The target is a blue (type 1) copper domain-containing protein from a Gemmatimonadaceae bacterium.

Target sequence: MRDVRGAVFTVLLAMSAACNSRAAAPPEQRATRPRPSGPAAQPARGVIHTVFMLLDGEGFRFEPGYLTVNAGDGVRFQMVSGVPHNVAFDEHFIPAGAQPQLAANLAVLGARELAAPVVTTIDSAYVVSTTGLPRGDYLFYCAPHRSLNMHGVLTVR

Starting binder, an 80-residue miniprotein: SERLRRTIRKGRRNLREIRERVKTELDRRILRVFETRFERASREGDEEKVKKLLEALVRWTSEAGIPLDRKDLRRLARSL

Here is the predicted structure of the unmutated complex.
Amino acid sequence: MRDVRGAVFTVLLAMSAACNSRAAAPPEQRATRPRPSGPAAQPARGVIHTVFMLLDGEGFRFEPGYLTVNAGDGVRFQMVSGVPHNVAFDEHFIPAGAQPQLAANLAVLGARELAAPVVTTIDSAYVVSTTGLPRGDYLFYCAPHRSLNMHGVLTVR
Amino acid sequence: SERLRRTIRKGRRNLREIRERVKTELDRRILRVFETRFERASREGDEEKVKKLLEALVRWTSEAGIPLDRKDLRRLARSL
């Protein structure tokens, strides 16, 4: 079983190119994809708050489900249980004008638009920076568990 | 437009009804985000955003298990 797959895998160099997610796709494919026209990402500079992504007796949820931070703080979203999870935002439920900087701060995590990558490994985490974000309430959700009301509210002051 | 103004009035009524039915502090905070965005879109006369907020409200109230006849909300969203 392994001997046949080993030989087939070598012959399928195209599969190595198909596994080019680490190369962020071949340069020519990436060169045709427009880059977001927006600000540079701004790393967190203040307090790092932790939000757990979990499943327990209360369901799929973020813990805490809501929190208030100062602009410049970071929010570490940590996978605890109930895989998979992510943190995502909808442009209609964030402060006016927030999208360009939020998207930039998320892009360094490998986000697509306003959705950070799905994590499947227990204790995996990423930090969402609030540096440069306007004050206000940011509704966030877990895309895999949105239908189960896995939502939270981030208030940036 | 007259259609948009009528939809906004009915949307406000539905939001008040939902507020009476939410039970957790988290859901009250989520609803406040919807209310704030709905009022801004309404003041600006932004029909597309009002429609999207109503559609999202239908979805969220279902996901949160809020006891509501969502037919009215769906009709309002479709009316735009």

All structures and binding outcomes described here are predictions from modeled complexes, and none has been measured.

## Variant 1: L26D+F34L

With L26D+F34L, the predicted affinity falls sharply. In the template, initially the starting binder, both residues lie on helix 2: L26 rests against target G65, Y66 and G152, and F34 against target F93. The variant cannot be placed reliably on the target. Aspartate brings charge to an uncharged patch, while leucine removes an aromatic partner for target F93, and either could be responsible.

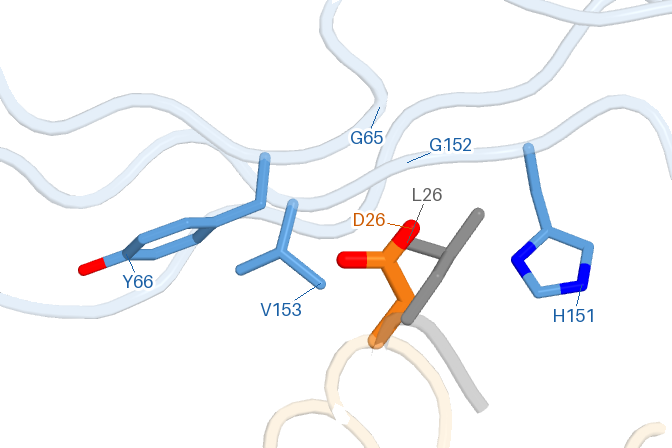
L26D near target G65, Y66 and G152, with the old side chain gray, the new one orange and target residues blue. Only one of the repeated predictions is pictured each time, with dashes for its possible hydrogen bonds; the text follows the consensus of the predictions, so the two can differ.

## Variant 2: R29Y+V33A

Applied to this binder, R29Y+V33A is predicted to be highly detrimental to binding. On helix 2 of the template, R29 lies against target Y66 and V33 against target F93. No dependable binding geometry emerges for the variant. Tyrosine may fit poorly where a flexible arginine can adapt, or alanine may leave a gap beside the target's phenyl ring.

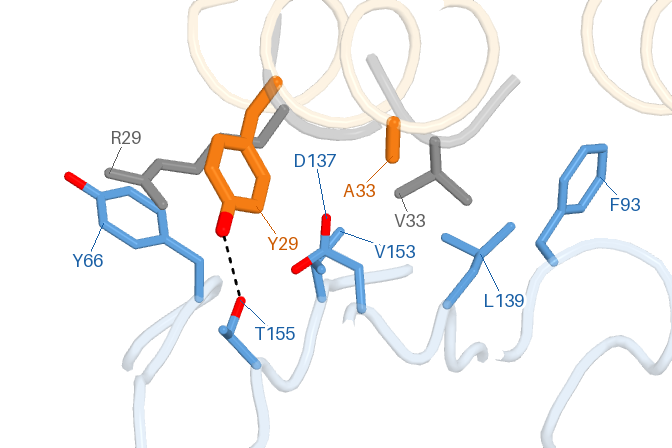
R29Y+V33A with target Y66, F93, L139 and V153.

## Variant 3: D27I+F34L

With D27I+F34L, modeled binding comes out far weaker than for the template. Binder D27, on helix 2, forms a hydrogen bond to target N149 that an isoleucine side chain cannot make, and the ring of binder F34 is again removed. The variant's position on the target is uncertain. F34L is shared with variant 1, which casts suspicion on it without isolating its effect.

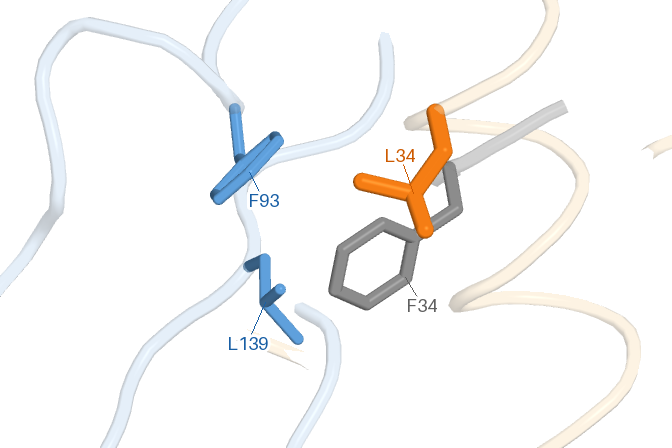
F34L beside target F93 and L139.

## Variant 4: A64G

With the template as the baseline, A64G greatly lowers predicted affinity. Binder A64, on helix 3, only grazes target N149, as does the glycine. The visible losses are elsewhere: binder D27 and W60 both give up their hydrogen bonds to that asparagine. Glycine favors helices less than alanine does, so the substitution may loosen the local structure.

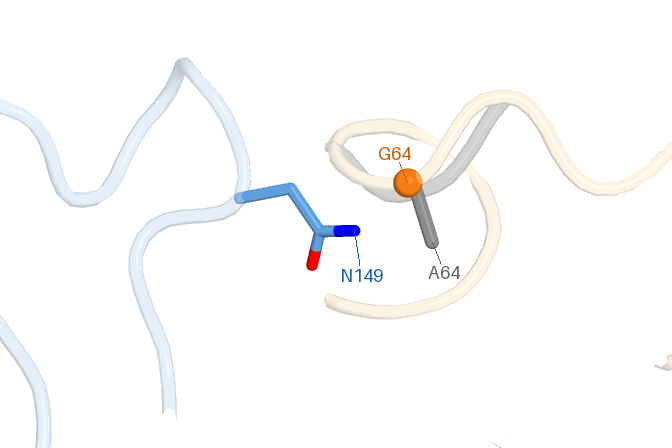
A64G next to target N149.

## Variant 5: L26I+I30V

Carrying L26I+I30V, the binder is expected to bind much less readily. Template L26 covers target G65, Y66 and G152, while I30, a helical turn away, meets the strand residues L139 and H151 of the target. The model finds no convincing arrangement for the variant. Both substitutions remain hydrophobic, but one moves a branch toward the backbone and the other removes a carbon, suggesting that exact shape matters at one or both sites.

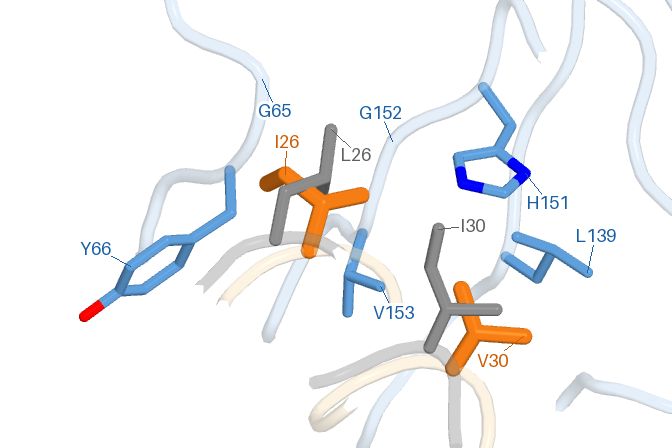
L26I+I30V with target G65, Y66, L139 and H151.

## Variant 6: E25D+F34Y

The E25D+F34Y variant is predicted to bind less tightly than the template. Binder E25, on helix 2, lies along target Y66, and the shorter aspartate loses that contact. Tyrosine at binder position 34 stays against target F93 and also reaches target L139. The cost could come from the shortened acid or from bringing a hydroxyl into nonpolar surroundings.

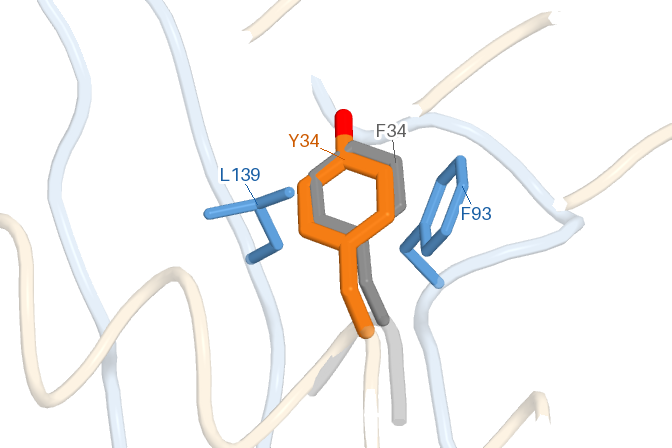
F34Y beside target F93 and L139.

## Variant 7: I30E

With I30E, the computed affinity drops steeply. The contacts of binder I30 with target L139 and H151 give way to a complex that cannot be modeled with any assurance. As a lone substitution, this shows that position 30 is sensitive in its own right. A carboxylate pressed against the target's leucine would probably shed water with little compensation, whereas isoleucine benefits from burial.

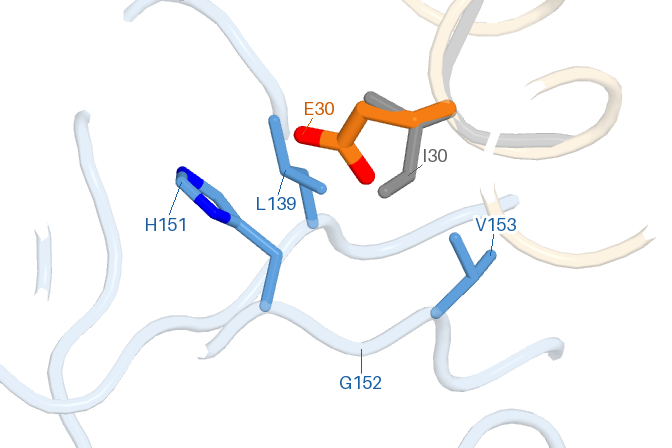
I30E, superimposed on the template's pose, with target L139, H151, G152 and V153.

## Variant 8: L53K+A64V

L53K+A64V is predicted to be strongly detrimental to binding. On helix 3, binder L53 touches target F93; lysine keeps that contact and adds target H92. Valine at binder position 64 presses more closely on target N149 than alanine does, and binder W60 loses its hydrogen bond there. The added contacts evidently do not compensate, perhaps because lysine carries charge into a hydrophobic cluster or because valine fits the helix poorly.

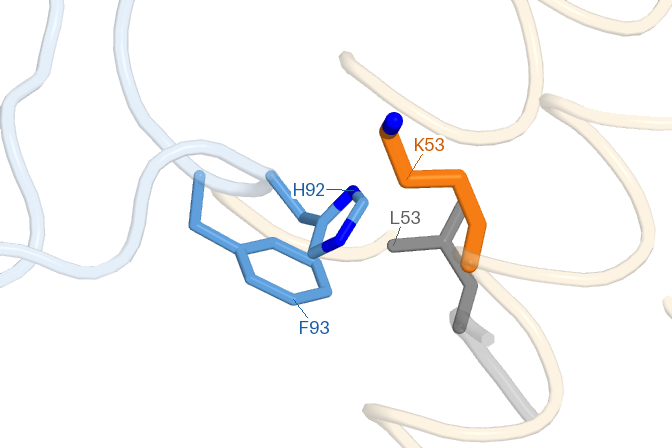
L53K beside target H92 and F93.

## Variant 9: I30H+R40W

With I30H+R40W, predicted binding comes out much weaker than for the template. Binder I30 normally sits on target L139 and H151, while R40, farther along helix 2, just brushes target A96. The variant has no well-defined placement. A polar ring at position 30 plausibly disturbs a site that suits isoleucine, although the bulky tryptophan may also contribute.

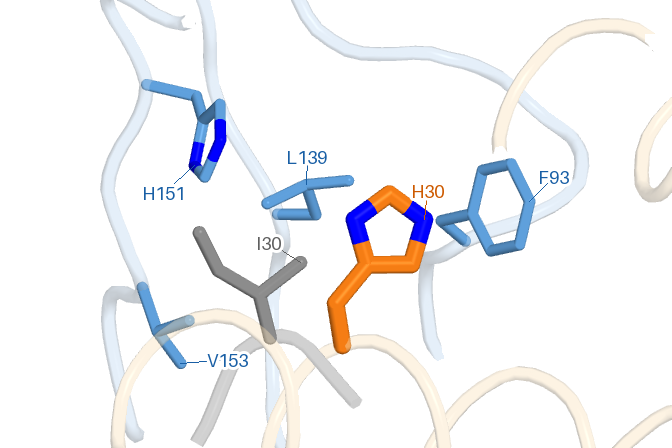
I30H with target F93, L139, H151 and V153.

## Variant 10: F34T+R37H

Relative to the template, F34T+R37H lowers predicted affinity. Threonine at binder position 34 still meets target F93, though with a smaller side chain. Binder R37, on helix 2, lies across target H92, F93 and I94 and hydrogen-bonds to the target backbone at I94 and D137. Histidine retains only the F93 and I94 interactions.

Elsewhere, binder V33 gains target D137 and binder L53 gains target H92, but binder L26 leaves target G65 and Y66, and binder W60 loses its bond to target N149. The binder appears to shift, and neither substitution can be singled out.

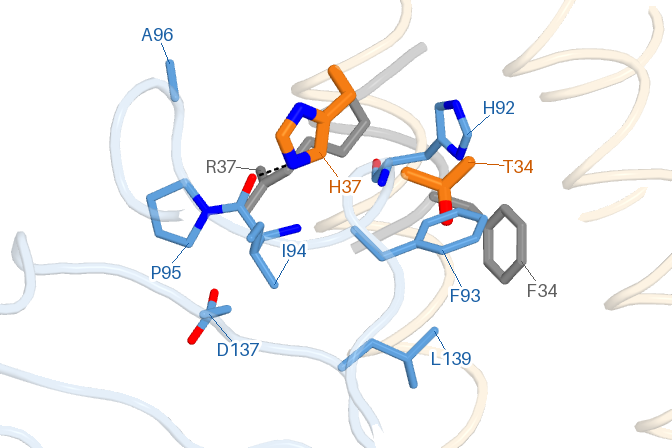
F34T+R37H with target H92, F93, I94, D137 and L139.

## Variant 11: R37N

Carrying R37N, the binder is expected to bind more readily. Asparagine gives up the arginine's hydrogen bonds and only skims target H92, F93 and I94. However, binder R40, a turn away, now hydrogen-bonds to the backbone of target I94 and settles against target A96. A small neutral residue at position 37 may let R40 engage this loop more favorably. The gain comes despite loss of the bond between binder D27 and target N149. This variant becomes the template.

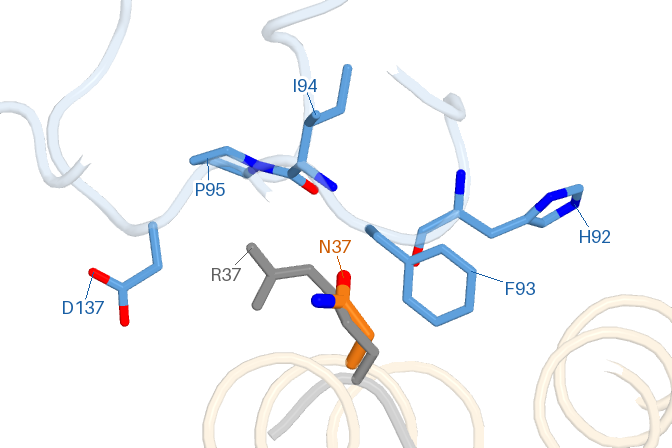
R37N with target H92, F93, I94 and D137.

## Variant 12: K23S+D46S

The K23S+D46S variant is predicted to bind more tightly than the template. Both positions lie in binder loops, and neither has lasting contact with the target before or after. Binder W60 even loses its hydrogen bond to target N149, so the contacts do not explain the gain. Both serines are carried into the template.

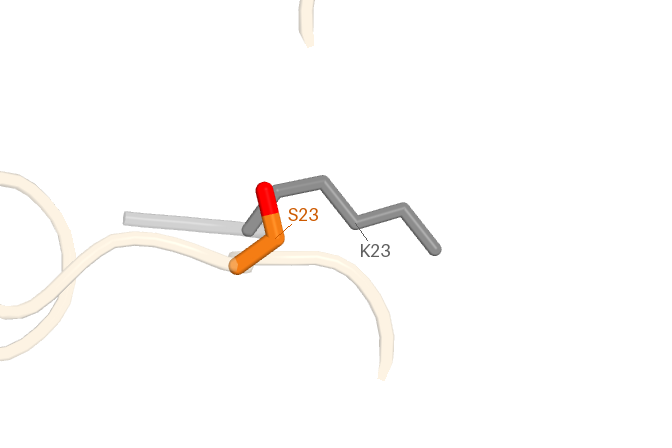
K23S, with no target residue near enough to be shown.

## Variant 13: N37D+R40Y

With N37D+R40Y, the modeled affinity falls a long way. In the template, N37 lightly touches the target's H92–I94 stretch, while R40 bonds to the backbone of target I94 and rests on target A96. The variant cannot be positioned with confidence. Tyrosine is unlikely to reproduce the arginine's bonding geometry, and aspartate may be unwelcome near backbone carbonyls; their effects cannot be separated.

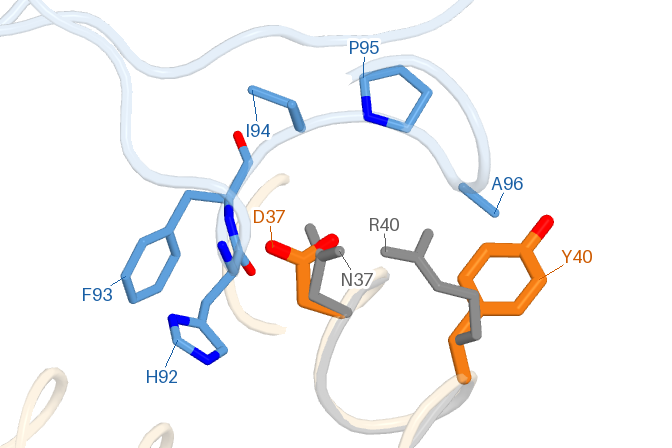
N37D+R40Y, superimposed on the template's pose, with target H92, F93, I94 and A96.

## Variant 14: R59E

Applied to this binder, R59E is predicted to be about neutral for binding. In the starting design, R59 on helix 3 lies near the like charge of target R146, so a reversal might seem useful. In the current template, however, it has no persistent target contact, and neither does the glutamate. Binder E63 gains contact with target N149, while binder R32 loses a salt bridge to target D137. The template keeps R59.

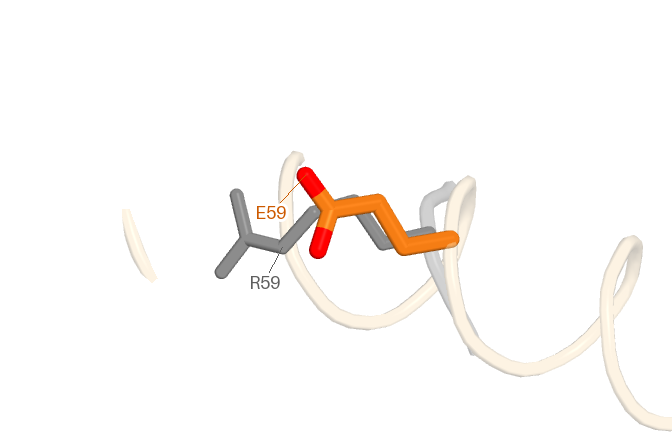
R59E, with no target residue within drawing range.

## Variant 15: A64R

With A64R, computed binding comes out weaker than for the template. Arginine turns the glancing contact with target N149 into a fuller one, and the backbone of binder E63 gains a hydrogen bond to the same residue. These additions do not account for the decline. Taken with the glycine and valine variants, the result suggests that position 64 suits a small, helix-favoring side chain.

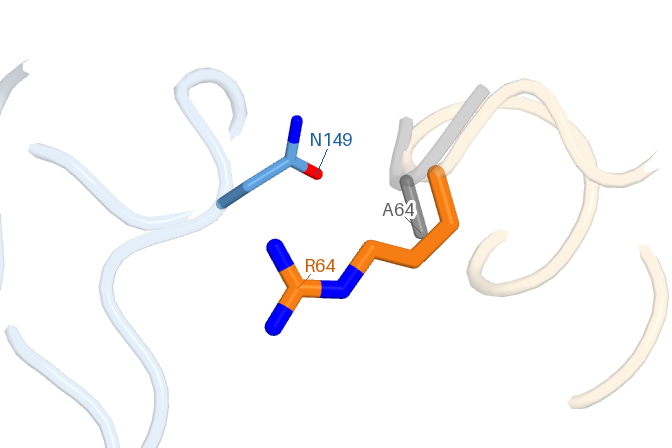
A64R next to target N149.

## Variant 16: I30D+W60Q

Against the template, I30D+W60Q reduces predicted affinity severely. Binder I30 rests on target L139, whereas W60, on helix 3, by now makes only faint contact with target N149. No trustworthy complex is obtained. Aspartate probably meets the same difficulty as glutamate at position 30, though losing the large tryptophan could also unsettle the binder.

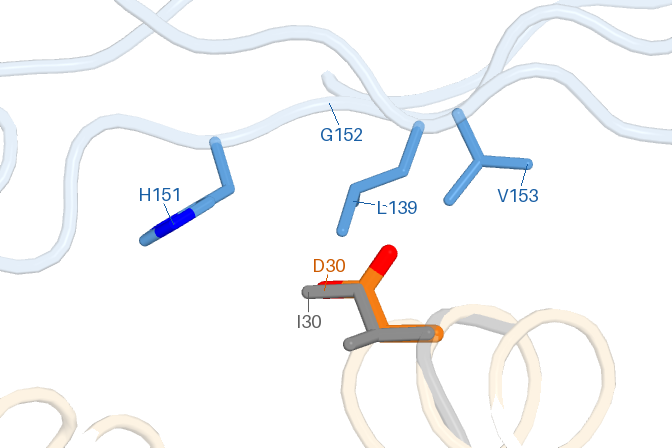
I30D, superimposed on the template's pose, with target L139, H151, G152 and V153.

## Variant 17: A41Y+L68F

Carrying A41Y+L68F, the binder is expected to bind more readily. Binder A41, on helix 2, does not engage the target, but tyrosine reaches target H92, lying against it and hydrogen-bonding to its backbone. Binder position 68, in a loop, stays out of contact as either leucine or phenylalanine. The tyrosine offers the more direct explanation, although an indirect contribution from L68F cannot be excluded. Both substitutions are kept.

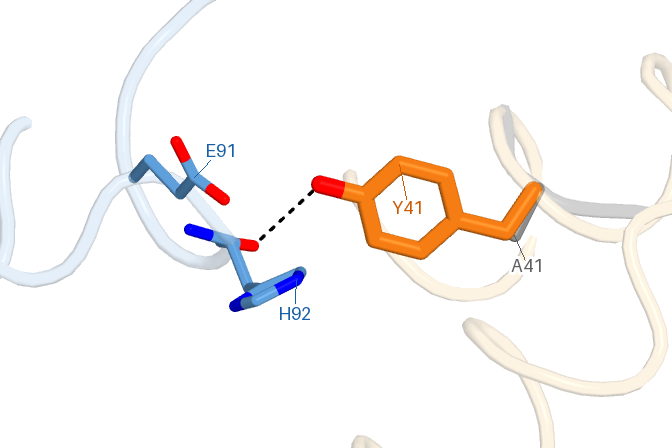
A41Y beside target E91 and H92.

## The resulting design

The best design overall carries K23S+R37N+D46S+A41Y+L68F. It is predicted to bind far better than the starting binder, with a confidently modeled interface.

Final sequence: SERLRRTIRKGRRNLREIRERVSTELDRRILRVFETNFERYSREGSEEKVKKLLEALVRWTSEAGIPFDRKDLRRLARSL

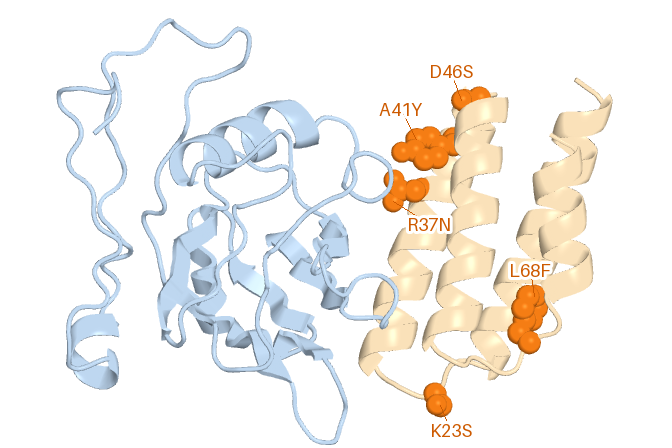
The whole final complex, with the target pale blue, the binder pale orange and side chains that differ from the start as orange spheres.

## What this target wants from a binder

The predictions favor a hydrophobic center made of two helices. Binder V33, F34, L53 and A56 gather around target F93, while binder I30 and V33 cover target L139 and V153. Isoleucine at position 30 is the best-supported requirement: every variant that replaces it fares much worse, including the lone change to glutamate. The case for phenylalanine at 34 rests on paired substitutions only.

On one flank, binder E25, L26 and R29 lie against target Y66, and the models favor keeping the leucine and both long side chains. On the other, they favor a small neutral residue at binder position 37, with R40 and Y41 reaching the backbone of target I94 and H92. Binder R32 pairs with target D137, and binder K52 and E63 touch target H92 and S147, respectively.

The predictions argue against adding charge to the hydrophobic center, trimming or reshaping its side chains, and replacing binder A64. Hydrogen bonds to target N149 appear dispensable, since improved variants lose them, and extra contact with that residue brings no predicted gain.